Tuning a minibinder against a bacterial cytochrome b5 domain protein

The target is a bacterial cytochrome b5 heme-binding domain-containing protein: MVNKTVMKKSTTEADNQPFQWNILSLRLPRLVEAHPGGQQVLHILTTQTRPLWPQTELEVPMATLSARMGAALRSAHNAGHVVRSLESAERILAAQERGLGLVDRHSGVTRGVRVSRLLVLADDGAERFYRQVERLLRRYGPRVLAVRIYADADALGELLFGTKGRARLLMLNHKEAVSAFLLAMTDP

The starting design is a 65-residue minibinder: SKEEKLFIRFLELMNEESDEDSEKRKEALRELFKEYGINFPKDFEPTEEFFEELGDAFEDFLEKQ

Predicted complex (target, then binder):
């Protein structure tokens, strides 16, 4: 599987291929594209990457958790745009995919490759967790992007849920929340 | 075209200032899609998040026309 940083995608695979990650296919939300910081976001997402887990070829963006990113996560949470678990995220994504497919089939619109959902991942997950995330990304990409944060689940959860909260995965389930987090990855 | 009219009306509803009444907007959107023959199944409840996700695709489609 080709991730978003692989630029050598052959044209011979286009006719019958499922979703493929590469830089030429990555499209950010329209709000980010229109923003002055949008090009910096794209640059960060395509150059600051590592394999999601040691034996995979799927690379994901890595980021240090900044105060601005933390504030974006809190705002998303306060707006009701945060989903806390892999199981809930998968259930929601599956339902959305079904609805999108229904609209696409009837209207003839191709959804395109724009990111509309974002997974924020803690850095202390077991390998099995990241393999589960990879399956989700392959099933629902390219509209689902993941960013792995240099913070453990306690640090990520404490931002939103207080001292008893842990969060290994947060899904941002609204384009405003996704856009705000992505723009928060840039320098002011 | 018929699809273009649907997408324009969709975007108008999504941009209305009455954001506070999200249930009214969701119902208006459901009726709009039904008018164009798109009926969401009983076991699928379209949420505001679902409709919000459609916006970028519809805008992209209209820009190509």
């Amino acid at each position: 599987m080709v991730n978003k940083t692989v630029m050598k995608k052959s044209t011979t695979e286009a006719d019958n291929q499922p979703f493929q990650w590469n830089i030429l296919s990555l499209r950010l939300p329209r709000l980010v594209e229109a923003h002055p910081g949008g090009q910096q976001v794209l640059h960060i997402l395509t150059t600051q990457t590592r394999p999601l887990w040691p034996q995979t070829e799927l690379e994901v963006p890595m980021a240090t958790l900044s105060a601005r990113m933390g504030a974006a996560l809190r705002s998303a949470h306060n707006a009701g745009h945060v989903v806390r678990s892999l199981e809930s995220a998968e259930r929601i994504l599956a339902a959305q995919e079904r609805g999108l497919g229904l609209v696409d089939r009837h209207s003839g619109v191709t959804r395109g490759v724009r990111v509309s959902r974002l997974l924020v991942l803690a850095d202390d997950g077991a390998e099995r967790f990241y393999r589960q995330v990879e399956r989700l990304l392959r099933r629902y990409g390219p509209r689902v992007l993941a960013v792995r944060i240099y913070a453990d689940a306690d640090a990520l959860g404490e931002l939103l849920f207080g001292t008893k909260g842990r969060a290994r995965l947060l899904m941002l389930n609204h384009k405003e929340a996704v856009s705000a987090f992505l723009l928060a990855m840039t320098d002011p | 075209s018929k699809e273009e009219k649907l997408f324009i009306r969709f975007l108008e509803l999504m941009n209305e200032e009455s954001d506070e009444d999200s249930e009214k907007r969701k119902e208006a959107l459901r009726e709009l899609f039904k008018e164009y023959g798109i009926n969401f199944p009983k076991d699928f409840e379209p949420t505001e998040e679902f409709f919000e996700e459609l916006g970028d695709a519809f805008e992209d489609f209209l820009e190509k026309q």

The target site pairs a largely nonpolar patch (A95, G99, L100, L102, V103) with a loop through S107, G108 and V109, and with several positive side chains (R30, R114, R117, R143, K175). Below, R30 and all residues numbered above 65 belong to the target, and the rest to the binder. Every structure and outcome here is computed, not measured.

Does the F50S+D56Y+D60E mutant gain or lose affinity compared with the starting design? It loses a great deal of predicted affinity, and no reliable binding pose emerges. F50 normally rests against target G99 and L100, while D56 and D60 form salt bridges. Shrinking the ring and removing an acid could both hurt, but their effects cannot be separated.

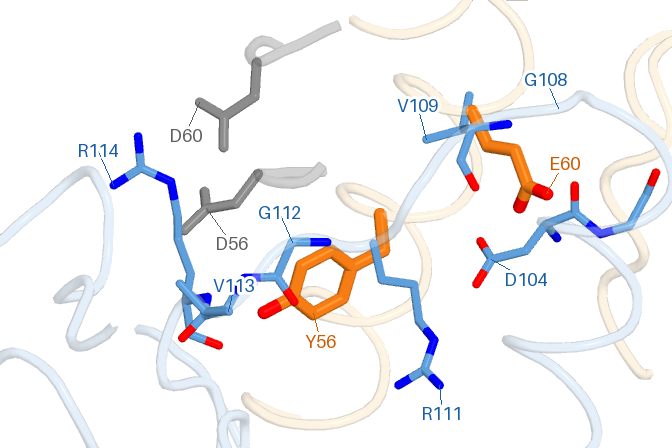
D56Y+D60E overlaid on the starting pose near target R111 and R114, with old side chains gray, new ones orange and target residues blue. In every panel, a dashed line is a polar contact in that particular model; the description keeps to bonds found in a majority of the models.

Does A57I+E59K reduce the binder's hold on the target? No, the modelled hold becomes firmer, and this mutant is the new running best. A57 only grazes target V109, whereas the larger I57 lies against R111. K59 still touches R30, but gives up the salt bridge and sits near the like-charged K175. The added packing may outweigh that cost.

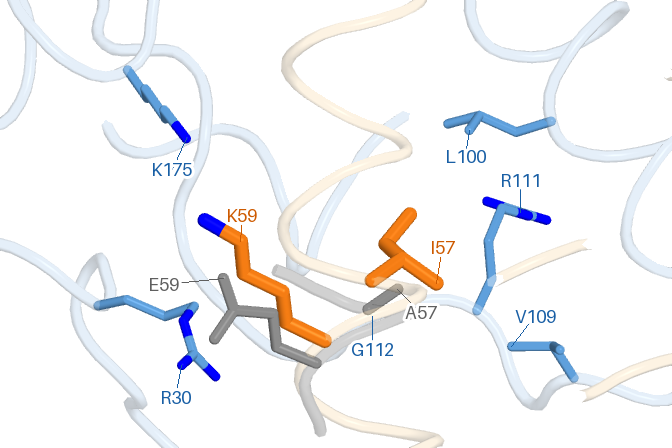
A57I+E59K with target R30, V109, R111 and K175.

Does E53D+E63A leave affinity intact? No, predicted affinity drops, so the running best stands. E53 hydrogen-bonds to target S116 and pairs with R117 and R143, but aspartate, one carbon shorter, keeps only R117. A63 also forfeits a salt bridge to R30. Either loss could explain the decline.

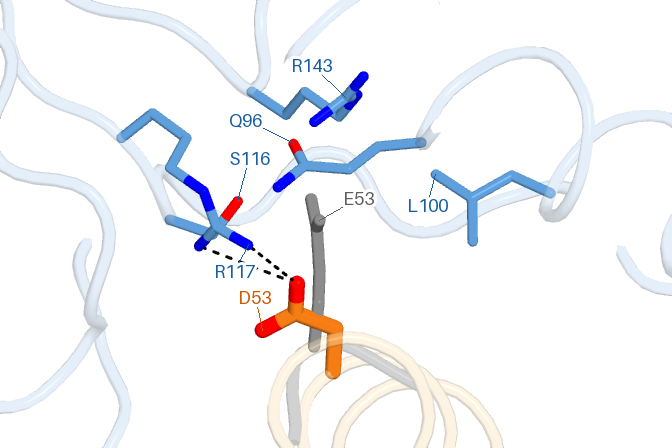
E53D with target S116, R117 and R143.

If the L13I+E49P mutant were made, would it lose grip on the target? No, its grip is expected to tighten, and both substitutions carry forward. Position 13 has no lasting target contact either way. P49, like E49, touches target N173 and hydrogen-bonds through its backbone to R117. The contacts do not explain the gain, though proline might stiffen the start of the binder's third helix.

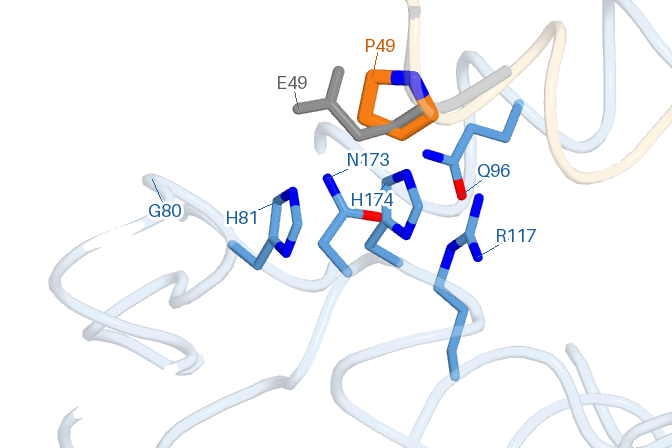
E49P with target R117, N173 and H174.

Is binding enhanced by E3Q+K59E? No, predicted binding is diminished, and the mutant is set aside. Q3 exchanges packing against target S107 for a hydrogen bond to its backbone, and E59 recovers the salt bridge to R30. Both look reasonable, but binder E52 now lies near target E176, and that repulsion may contribute.

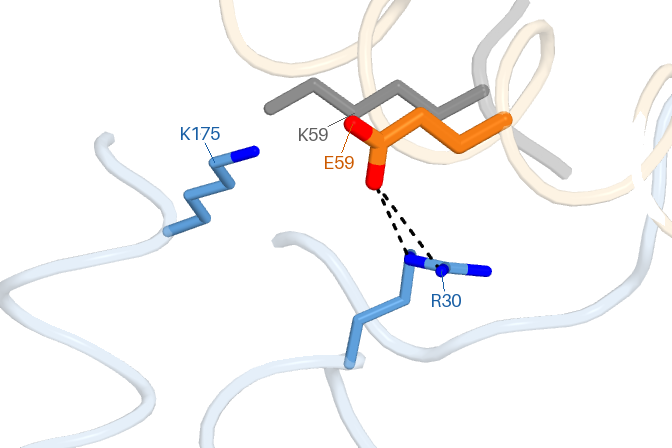
K59E with target R30 and K175.

How does E17D+G55I+F61W alter the interaction? The computed interaction is enhanced, making this the running best. W61 keeps the contact with target V109 and adds a hydrogen bond to the G108 backbone, something a phenylalanine ring cannot offer. Binder E3 also shifts from S107 to G108 and V109. Positions 17 and 55 make no consistent target contact, although replacing glycine could steady the helix, so tryptophan cannot take sole credit.

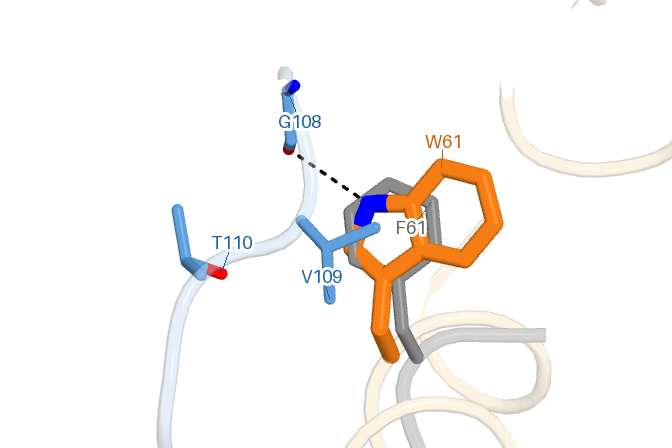
F61W with target G108, V109 and T110.

Does E52M+L54F gain or lose affinity against the running best? It loses heavily in the prediction, with no dependable pose, and is dropped. Methionine cannot reproduce the salt bridge from E52 to target K175, and phenylalanine may be too bulky where L54 meets V103.

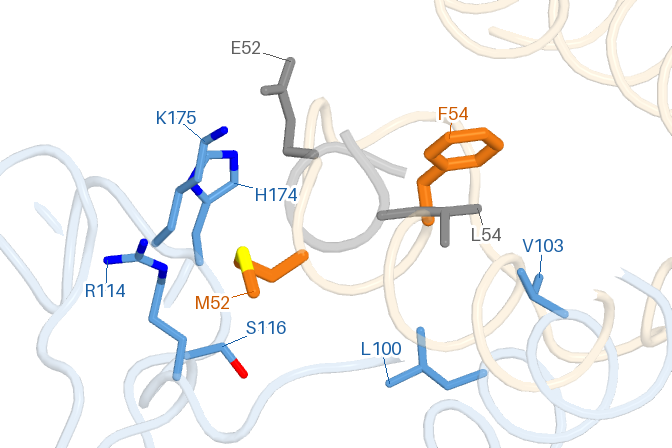
E52M+L54F overlaid on the earlier pose, with target V103, H174 and K175.

Does E48Q+E63M reduce how well the binder holds on? Yes, the predicted hold is greatly reduced, and the binder's placement becomes uncertain. In the running best, E48 hydrogen-bonds to target H174 and E63 pairs with R30. Removing two negative charges probably weakens attraction to this positive surface.

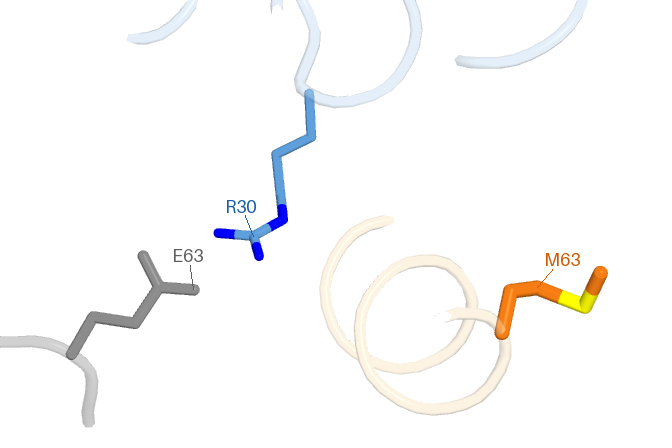
E63M overlaid on the earlier pose, beside target R30.

Is affinity left intact by E3L+F50R? No, computed affinity falls sharply, leaving no trustworthy pose. F50 nestles against target Q96, G99 and L100, where arginine would likely bury a charge close to R117. Leucine at position 3 also lacks a side chain able to hydrogen-bond to G108.

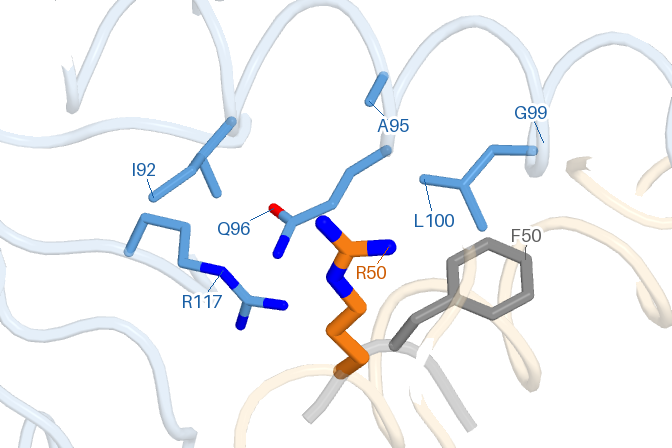
F50R overlaid on the earlier pose, with target Q96, G99, L100 and R117.

Would an E3Q+K5E mutant lose grip? Yes, its modelled grip loosens greatly. Q3 hydrogen-bonds to the backbone of target S107 instead of G108, while binder I38 and F40 lose contacts on the nonpolar patch. Position 5 has no stable target contact before or after, so any effect of its charge reversal is presumably indirect.

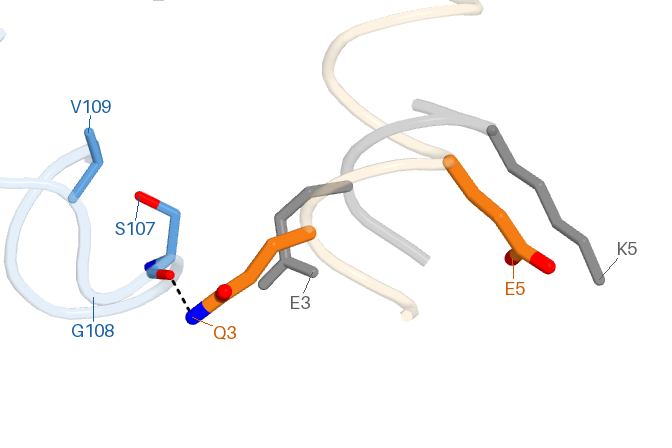
E3Q+K5E with target S107, G108 and V109.

Does F44Y+I57A+W61F enhance binding? No, binding is predicted to diminish. Y44 adds a hydrogen bond to the backbone of target A95, but A57 loses the contact that I57 now makes with L100, and F61 loses the bond to G108. Undoing those two earlier substitutions seems to cost more than tyrosine might add.

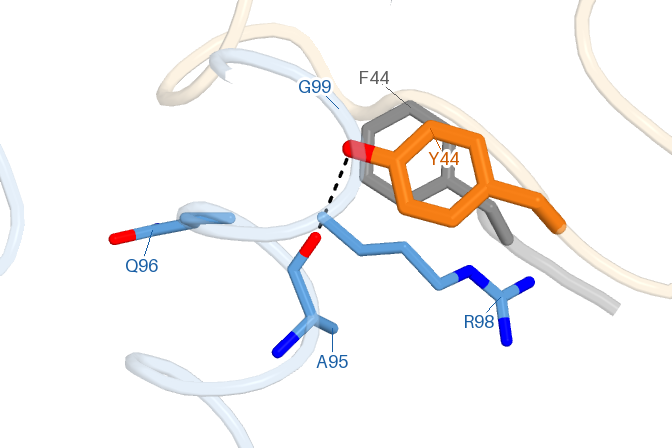
F44Y with target A95, R98 and G99.

What does G37S+P41A+E53R do to the interaction? It greatly diminishes the computed interaction, and no convincing pose remains. R53 puts a positive charge where glutamate pairs with target R117 and R143, making repulsion a likely cause. G37 skims H106 and P41 touches L102, and replacing them could also reshape the binder's loop.

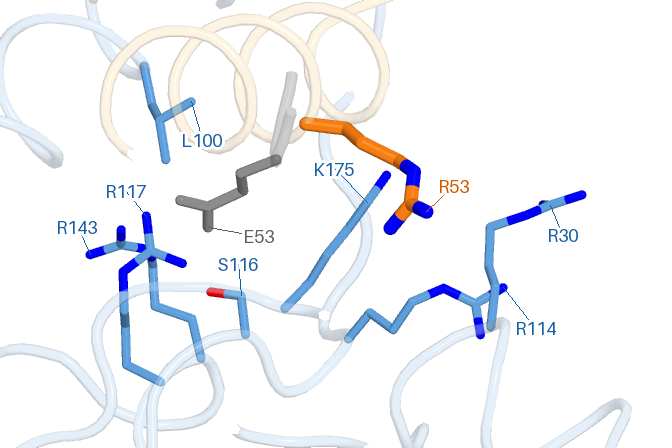
E53R overlaid on the earlier pose, with target S116, R117 and R143.

Does I38Y+E48T+E53D gain or lose affinity? It is predicted to lose a great deal. D53 again keeps target R117 while losing S116 and R143, and T48 drops the hydrogen bond to H174. Y38 stays on V103 but trades L102 for S107. The repeated pattern at position 53 suggests that reach matters as well as charge.

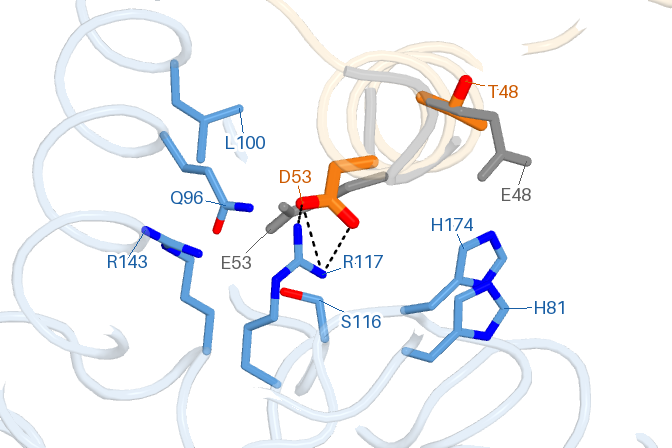
E48T+E53D with target S116, R117, R143 and H174.

Does E3Q+S22T reduce the binder's hold? Yes, the modelled hold is reduced. Q3 again favors target S107 over G108 and V109, while neither residue at position 22 steadily touches the target. Every mutant carrying E3Q has fared worse, which implicates it, though it always has a companion substitution.

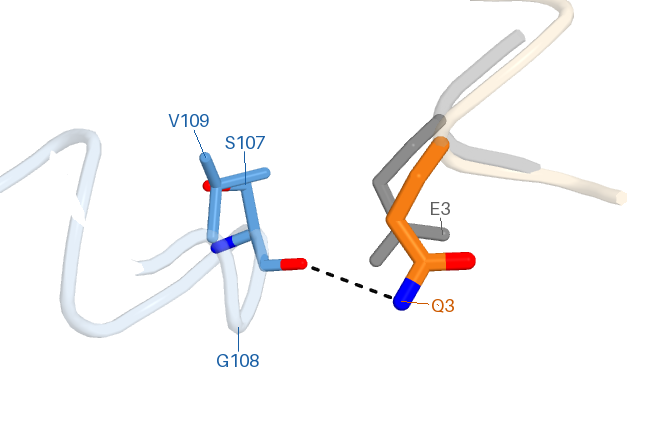
E3Q with target S107, G108 and V109.

Does G37A+D56T leave affinity intact? No, predicted affinity drops steeply, with no well-defined pose. D56 lies against target R30 and forms a salt bridge with K175, which threonine cannot replace. Alanine may also hinder a loop shape that glycine allows at position 37.

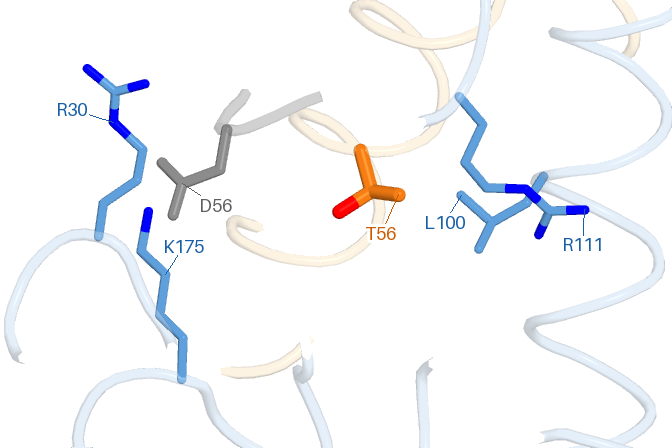
D56T overlaid on the earlier pose, with target R30 and K175.

The best design overall carries L13I+E17D+E49P+G55I+A57I+E59K+F61W, and its predicted binding is far better than the starting design's.

Its sequence is: SKEEKLFIRFLEIMNEDSDEDSEKRKEALRELFKEYGINFPKDFEPTEPFFEELIDIFKDWLEKQ

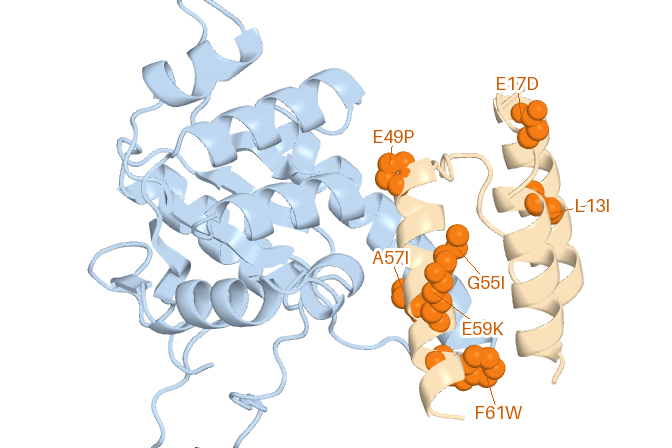
The final complex, with the target pale blue, the binder pale orange and side chains that differ from the start shown as orange spheres.

For this target, the predictions favor hydrophobic packing supported by acids, though substitutions always come in groups and individual roles remain inferences. Binder I38, F40, P41, F44, F50 and L54 cover the target's nonpolar patch, with isoleucine at 57 reaching L100 and R111. E52 and D56 pair with target K175, E53 spans R117 and R143, and D60 and E63 meet R30. Glutamate at 3 and tryptophan at 61 hydrogen-bond to the target's G108 backbone, E48 bonds to H174, and proline suits position 49.

The same predictions argue against a small polar or charged residue at 50, a shorter or positive one at 53, and glutamine at 3. Mutants that neutralize the acids at 48, 52, 56 or 63, enlarge L54 or replace G37 also fare poorly. Position 59 is the exception among the salt-bridging acids, since the best design carries lysine there.